Designing a nanobody against a bacterial DUF192 domain-containing protein

The target is a bacterial DUF192 domain-containing protein: MKIRTHLKSGMKLVDMKLCGTSLQVEVASTPAEKQKGLMFRQALPENQGMLFRFNKPQQVSFWMDNTAIPLDVGFFTGDGKLREVHSLKPFDLNSVSSKRKDIQYALEVNRGWFKHHCQ

The starting nanobody, numbered sequentially like the target: QVQLQESGGGLVQAGGSLRLSCAASGNLSRFFAAGWYRQAPGKEREFVAGIFNDGETYYADSVKGRFTISRDNAKNTVYLQMNSLKPEDTAVYYCAVVERTTEGPGGGYSYWGQGTQVTVSS

Predicted complex (target, then binder):
């Protein structure tokens, strides 16, 4: 795992592998980091994403307020298993909520990433 | 309840400058974030500039180096200094502010102004 300690957002860039594909993610752990998310970003490079960590299993909701990038979000349980994938419409004020109540991680990537790499 | 009032729009010649202001009413002591968006007739709304409460800023590539976003926390006011204006900057400019929340990633409750027209003549 390769860690870069300084990003524009202040979040760490972490190497991870999912569905046989390597990607780099910024990790959002604090409430402020999670609220910031990808807000105001204009693009997300291919095979980069944002990983959201939650302190306990829970139902999670994602907004695309002030977020222009077409994204998909994957919801994971604490064991690291991908359970749900949802599409996120840019600037959509309606939240997208997990169906499960035991989500502990979420990964935002460019729209179509999961279909392309995890099928 | 937060109400936003934009001001500072108008008609300006290319190469000129304008400063937009967005004043918030209702006693929000601090915003998590504030931003400026614009929309030209027949086009989708596009991001212009954003600023977080920690001072981090973002700009659309089309305005970098020409526009500067800032805020006055004591007045709950956000500014957009627009220099070297071009005809393609013509649009209605909207202010948005985002409340601090613990509800979920990627957002919060946003409040939007009604917009102020900026017209840049050649």
């Amino acid at each position: 795992m390769k860690i870069r300690t300084h990003l524009k957002s202040g979040m760490k860039l972490v190497d991870m592998k999912l569905c046989g594909t390597s990607l780099q993610v910024e990790v959002a752990s604090t409430p402020a980091e999670k609220q910031k998310g990808l807000m105001f970003r204009q693009a997300l490079p291919e095979n980069q994403g944002m990983l959201f960590r939650f302190n306990k299993p829970q139902q999670v909701s994602f907004w695309m307020d002030n977020t222009a990038i077409p994204l998909d979000v994957g919801f994971f349980t604490g064991d690291g298993k991908l359970r749900e994938v949802h599409s996120l419409k840019p600037f959509d004020l309606n939240s997208v909520s997990s169906k499960r109540k035991d989500i502990q991680y979420a990964l935002e990537v460019n729209r179509g990433w999961f279909k392309h790499h995890c099928q | 309840q937060v109400q936003l009032q934009e001001s500072g729009g108008g008609l300006v010649q290319a190469g000129g400058s304008l400063r937009l202001s967005c004043a918030a009413s209702g006693n929000l002591s601090r915003f998590f974030a504030a931003g400026w968006y614009r929309q030209a007739p027949g086009k989708e709304r596009e991001f212009v500039a954003g600023i977080f409460n920690d001072g981090e800023t973002y700009y659309a590539d089309s305005v970098k180096g020409r526009f500067t976003i800032s805020r006055d926390n004591a007045k709950n006011t956000v500014y957009l200094q627009m220099n070297s204006l071009k005809p393609e900057d013509t649009a209605v400019y909207y202010c948005a502010v985002v409340e601090r929340t613990t509800e979920g990633p990627g957002g919060g409750y946003s409040y939007w102004g009604q917009g102020t027209q900026v017209t840049v003549s050649s």

Every structure here is modelled, and every verdict on binding is a prediction from that model, not a measurement.

What does Phe52Leu/Gly107Ile do to the starting nanobody, our first working design? Predicted binding is much weaker, and the mutant cannot be placed reliably. Originally, Phe52 in CDR2 rests against target Lys36, Met39 and Phe40, while Gly107 in CDR3 hydrogen-bonds through its backbone to target Gln35. Leucine may cover too little surface, or isoleucine may crowd the loop.

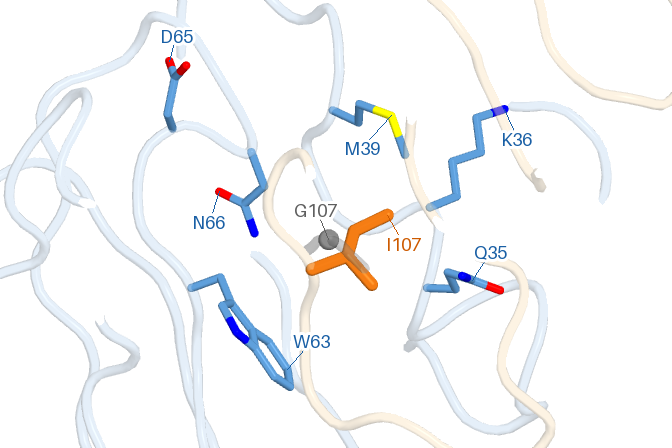
Gly107Ile near target Gln35, Lys36 and Met39, with old side chains gray, new ones orange and target residues blue. In every panel, a dashed line is a polar contact in that particular model; a bond that most other predictions lack is treated as absent in the text.

How about Phe32Met/Phe52Glu? This pair is predicted to diminish binding greatly, again with no dependable pose. Phe32 in CDR1 normally lies against target Ala32, Gln35 and Lys36, so two contacting rings disappear together. Glutamate probably also suits the greasy surface of target Met39 and Phe40 poorly.

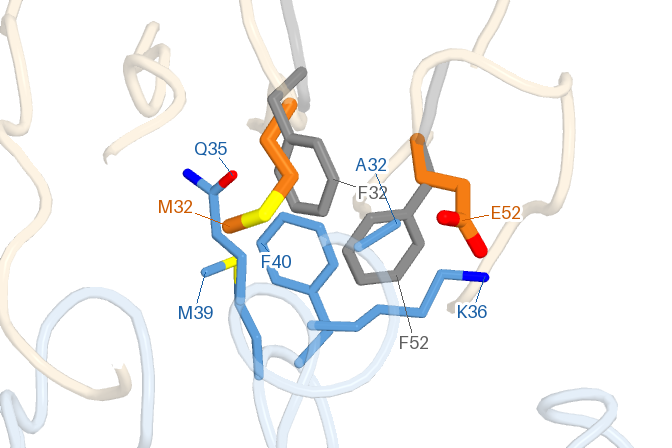
Phe32Met/Phe52Glu laid onto the earlier pose, with target Ala32, Gln35, Lys36, Met39 and Phe40.

What follows from Asp54Asn/Tyr58Phe in CDR2? The predicted effect is negative. Neutral asparagine loses the aspartate's salt bridge to target Lys36. Phenylalanine still touches target Phe40 and Arg41 but lacks the tyrosine's hydrogen bond to Arg41. Two CDR3 backbone bonds also vanish, so the cost plausibly comes from lost polar contacts.

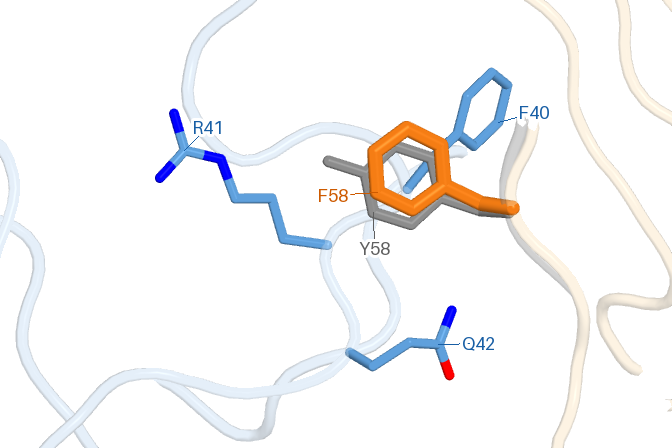
Tyr58Phe beside target Phe40, Arg41 and Gln42, with the old binder laid onto the new pose.

Does Ile51Met/Thr57Asp, in the same loop, matter? Predicted binding is essentially unchanged, and the working design stays. Either residue at 51 only grazes target Phe40, and neither at 57 makes a lasting contact. Binder Thr101 loses a backbone bond to target Gln35 at no evident cost.

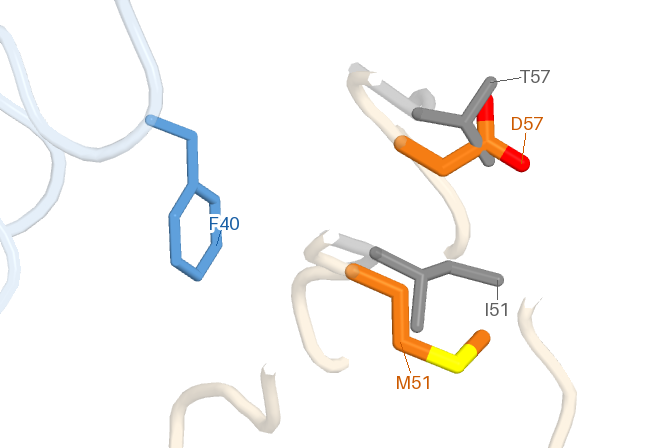
Ile51Met/Thr57Asp with target Phe40.

What happens in CDR3 with Arg100Lys/Pro105Phe? Predicted binding is stronger, and this mutant becomes the working design. Lysine, like arginine, hardly reaches target Gln35. Phe105 keeps proline's contacts with target Lys34, Phe52, Phe54 and Phe62 and its backbone bond to Trp63, adding Val60 and a backbone bond to Ser61. A larger ring filling this aromatic patch is the likelier cause, though the mutations are never separated.

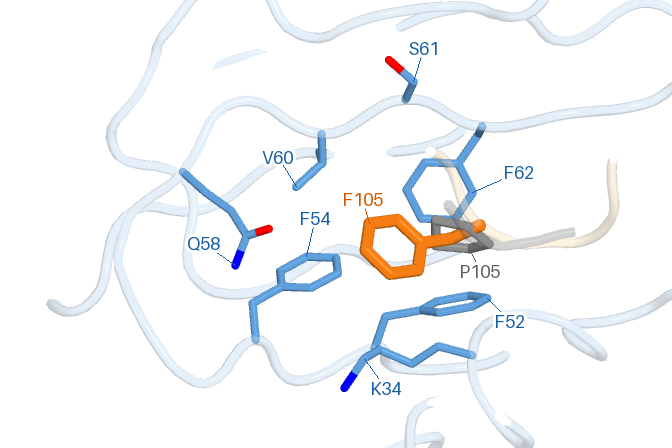
Pro105Phe among target Lys34, Phe52, Phe54, Val60, Ser61 and Phe62.

And Gly35Asp/Ile51Tyr? The predicted effect is strongly negative, and the model finds no trustworthy arrangement. Gly35 in CDR1 and Ile51 both only brush target Phe40 in the working design. Lost contacts therefore explain little, but there may be no room for a charged side chain at 35.

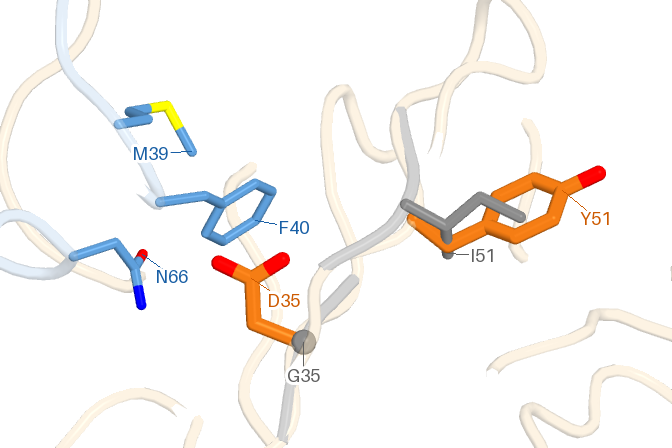
Gly35Asp/Ile51Tyr laid onto the earlier pose, near target Met39, Phe40 and Asn66.

Where does Thr101Arg/Gly104Tyr take CDR3? It is predicted to boost binding and is carried forward. Arg101 trades threonine's side-on contact with target Gln35 for a backbone hydrogen bond. Gly104 scarcely met target Ser61 and Trp63, whereas tyrosine lies against Gln35 and Trp63. The added surface may outweigh a lost contact between binder Phe105 and target Phe52.

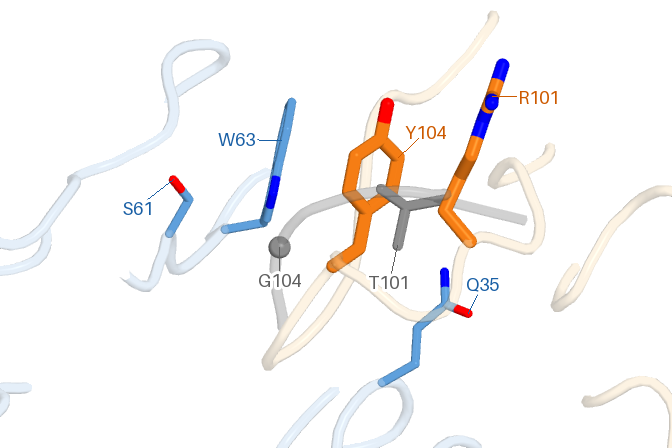
Thr101Arg/Gly104Tyr beside target Gln35, Ser61 and Trp63.

What should we expect of Ile51Tyr/Gly106Asp? Predicted binding is weaker. Tyr51 remains marginal to target Phe40. Asp106, in CDR3, keeps glycine's backbone bond to target Lys34 and adds hydrogen bonds to the backbone of Leu38 and Met39. However, it presses against target Glu108, and repulsion between the two negative charges may outweigh those gains.

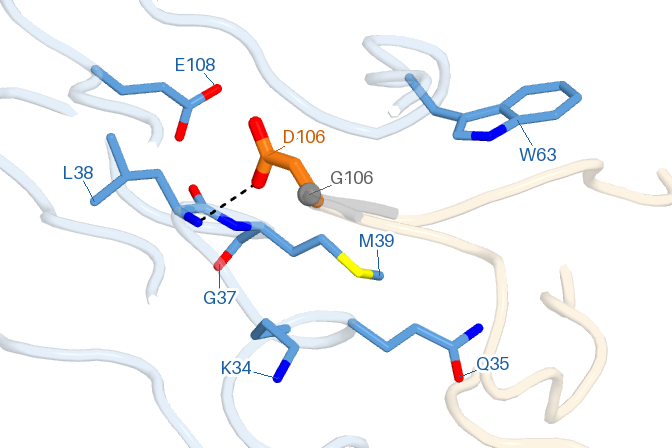
Gly106Asp among target Lys34, Leu38, Met39 and Glu108.

Does Ala34Ile/Lys100His, spanning CDR1 and CDR3, make a difference? Its predicted effect is negative. Before and after, position 34 has only a glancing contact with target Phe40, and position 100 with target Gln35. The contacts do not explain this result.

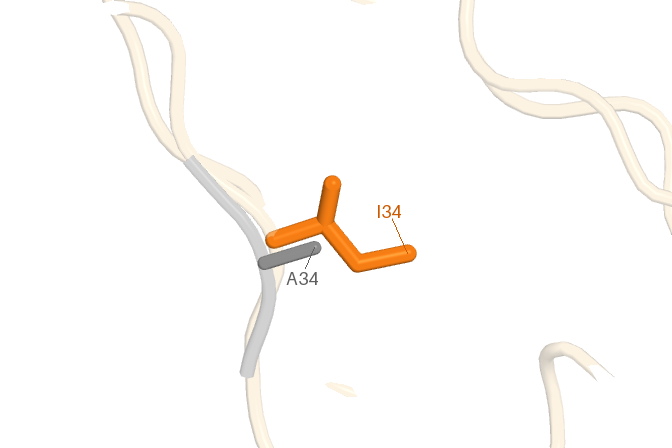
Ala34Ile, with no target residue close enough to be drawn.

How does Phe52Gln/Gly108Asp fare? Predicted binding is far weaker, with no pose worth trusting. Polar glutamine replaces the ring that covered target Lys36, Met39 and Phe40. Aspartate puts a charge where CDR3 skims target Trp63 and the acidic Asp65. Either change could be responsible.

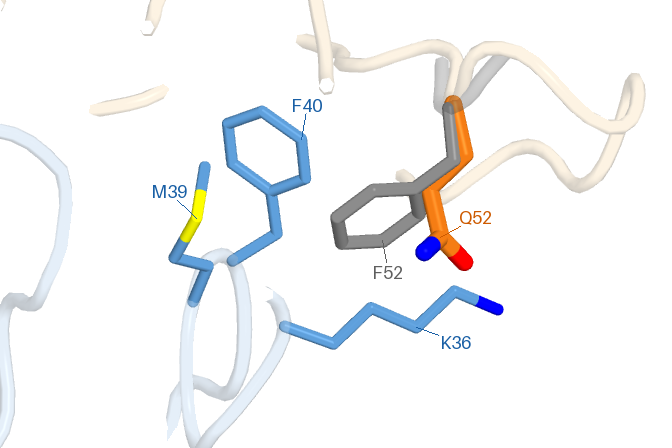
Phe52Gln laid onto the earlier pose, with target Lys36, Met39 and Phe40.

What comes of Gly106Asn/Tyr109Ala? The pair is predicted to boost binding, and we adopt it as the working design. Asn106 retains the backbone bond to target Lys34, nestles against Phe62, and hydrogen-bonds to Thr67, Glu108 and the backbone of Leu38 and Trp63. Ala109, like tyrosine, touches target Trp63. Unlike aspartate, a neutral amide can donate a hydrogen bond to target Glu108, which probably helps, although the alanine may contribute too.

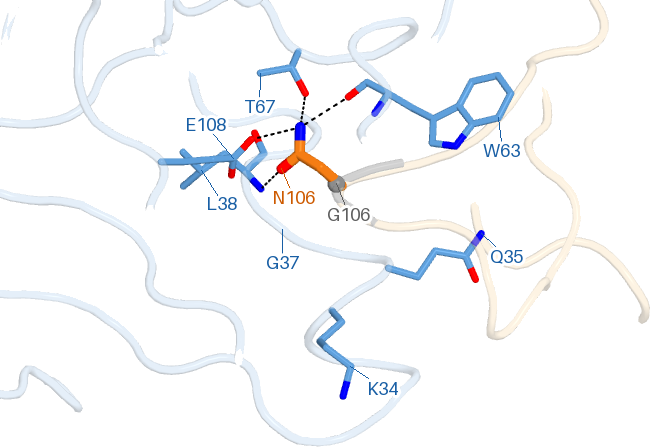
Gly106Asn among target Lys34, Leu38, Trp63, Thr67 and Glu108.

What if we apply Asn106Ile/Gly107Glu? Predicted binding is much weaker. Ile106 abandons asparagine's polar network for the target's aromatic patch of Phe52, Phe54 and Phe62. Glu107 loses glycine's bonds to target Gln35 and bonds instead to the Leu38 backbone, near Glu108. The loop seems to slip by one residue, bringing like charges together.

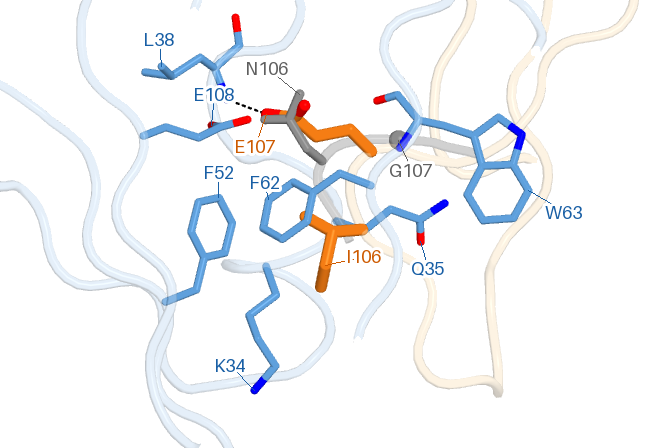
Asn106Ile/Gly107Glu near target Gln35, Leu38, Phe52, Phe62 and Glu108.

And with Tyr104Gly/Asn106Tyr? This is predicted to diminish binding. Gly104 gives up the ring's contacts with target Gln35 and Trp63, making a backbone bond to Ser61 instead. Tyr106 leaves the polar site for target Phe54, Val60 and Phe62, while binder Phe105 loses target Lys34. A bulky residue at 106 apparently competes for its neighbour's place.

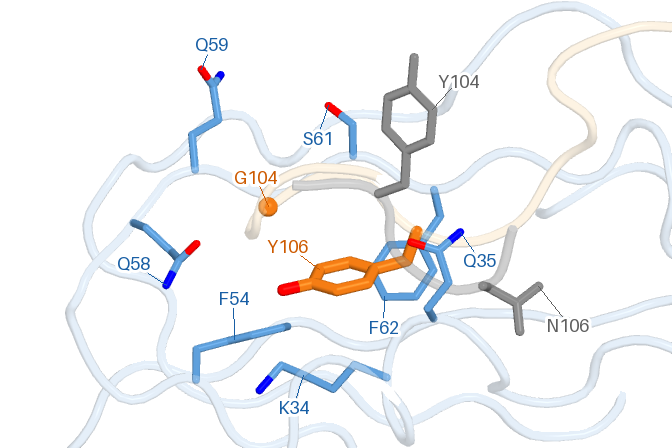
Tyr104Gly/Asn106Tyr near target Lys34, Gln35, Phe54, Ser61 and Phe62.

How does CDR1 respond to Phe32Tyr/Gly35Lys? The predicted effect is strongly negative, and the nanobody shifts on the target. Tyr32 keeps target Gln35 and gains Pro31 but loses Ala32, Lys36 and Met39. Lys35 forms a salt bridge with target Asp65, yet binder Ala33, Tyr37 and Phe47 all lose contacts. As with aspartate, a side chain at 35 may obstruct the original fit.

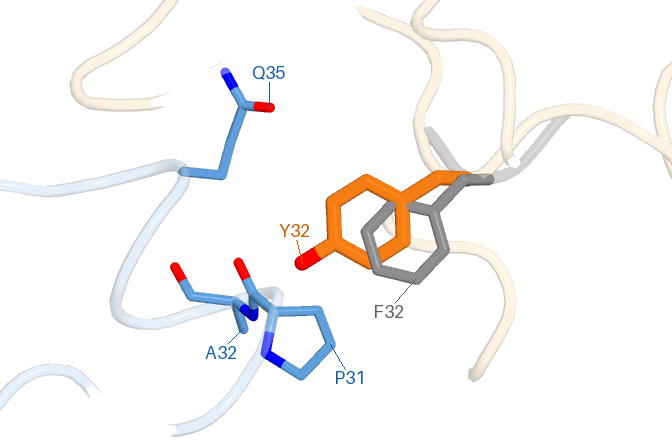
Phe32Tyr beside target Pro31, Ala32 and Gln35, with the old binder laid onto the new pose.

What does Tyr104Leu/Gly108Asp bring? Predicted binding is far weaker. Leucine keeps target Trp63 but no longer reaches Gln35, and Asp108, like glycine, makes only faint contacts around target Asp65. Binder Gly107 also loses a bond to target Gln35, suggesting a disturbed loop.

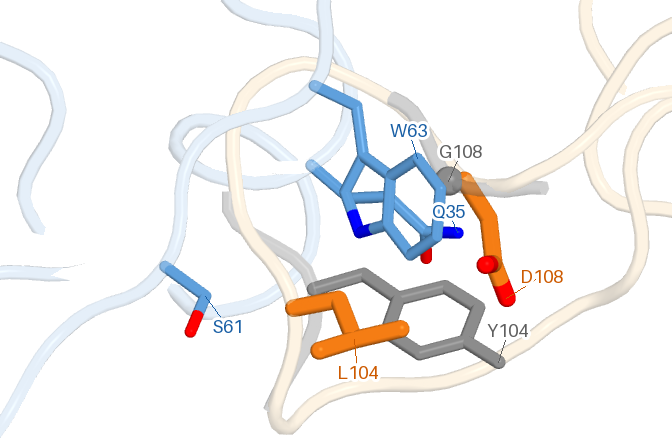
Tyr104Leu/Gly108Asp near target Gln35, Ser61 and Trp63.

Consider Gly107Ser/Gly108Glu: what is the result? It is predicted to diminish binding sharply. Ser107 touches target Gln35 and keeps the backbone-to-backbone bond, while Glu108 stays loosely beside target Trp63, Asp65 and Asn66. Binder Asn106 loses its bonds to target Trp63 and Thr67. The glycines may permit the bend that seats it, though every replacement tried at 108 is acidic, so charge could also matter.

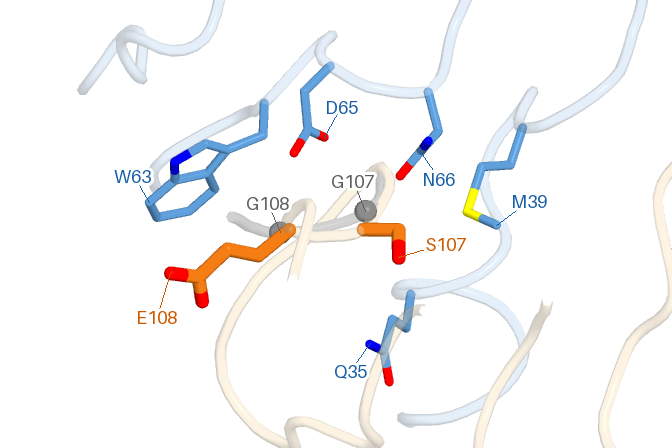
Gly107Ser/Gly108Glu near target Gln35, Trp63, Asp65 and Asn66.

What about Phe52Trp/Ser110Asn? Predicted binding is much weaker. Tryptophan meets the same target Lys36, Met39 and Phe40 as phenylalanine. In CDR3, however, Asn110 loses serine's hydrogen bonds to target Asp65 and Asn66, and binder Phe47 parts from target Gln42. The lost bonds are the clearest suspect, but the larger ring may also fit poorly.

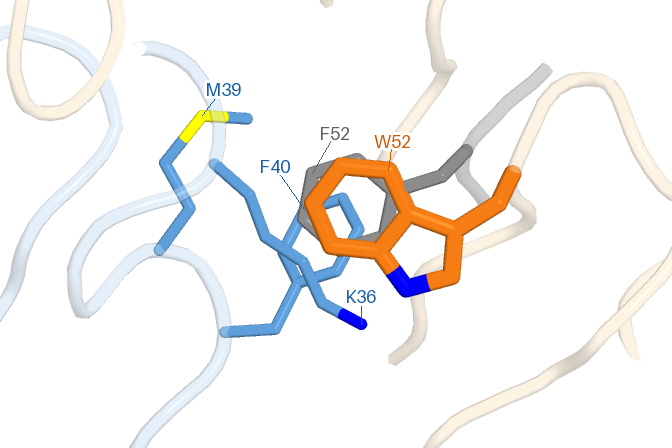
Phe52Trp against target Lys36, Met39 and Phe40.

The best design overall carries Arg100Lys/Thr101Arg/Gly104Tyr/Pro105Phe/Gly106Asn/Tyr109Ala, all in CDR3. Its modelled interface is confident, and its predicted binding is far stronger than at the start.

Its sequence is: QVQLQESGGGLVQAGGSLRLSCAASGNLSRFFAAGWYRQAPGKEREFVAGIFNDGETYYADSVKGRFTISRDNAKNTVYLQMNSLKPEDTAVYYCAVVEKRTEYFNGGASYWGQGTQVTVSS

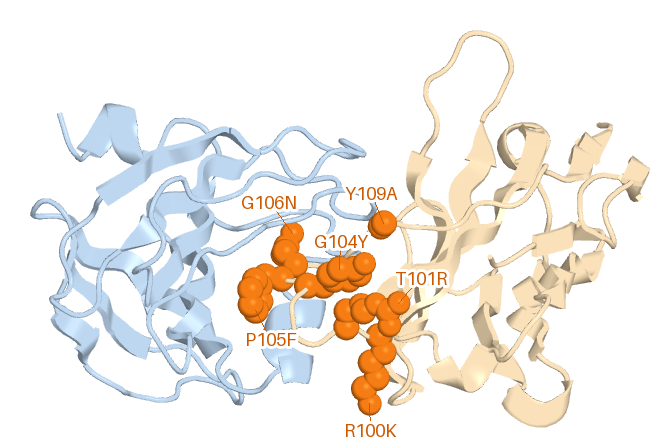
The final complex, with the target pale blue, the binder pale orange and the changed side chains as orange spheres.

So what does this target want? With mutations tested only in pairs, single preferences remain inferences. In CDR3, the predictions favor tyrosine at 104 against target Gln35 and Trp63, phenylalanine at 105 in the patch around target Phe54 and Phe62, and a small neutral amide at 106 beside target Thr67 and Glu108. They favor glycines at 107 and 108, and serine at 110 for target Asp65 and Asn66.

Elsewhere, they favor keeping binder Phe32 and Phe52 over target Lys36 and Met39, Asp54 and Glu56 paired with target Lys36, and Tyr58 bonded to target Arg41. Framework Tyr37 and Phe47, never mutated, also support the modelled interface. The predictions argue against charged side chains at binder position 35, bulky hydrophobic ones at 106, and acids at 106 through 108, close to the target's own Glu108 and Asp65.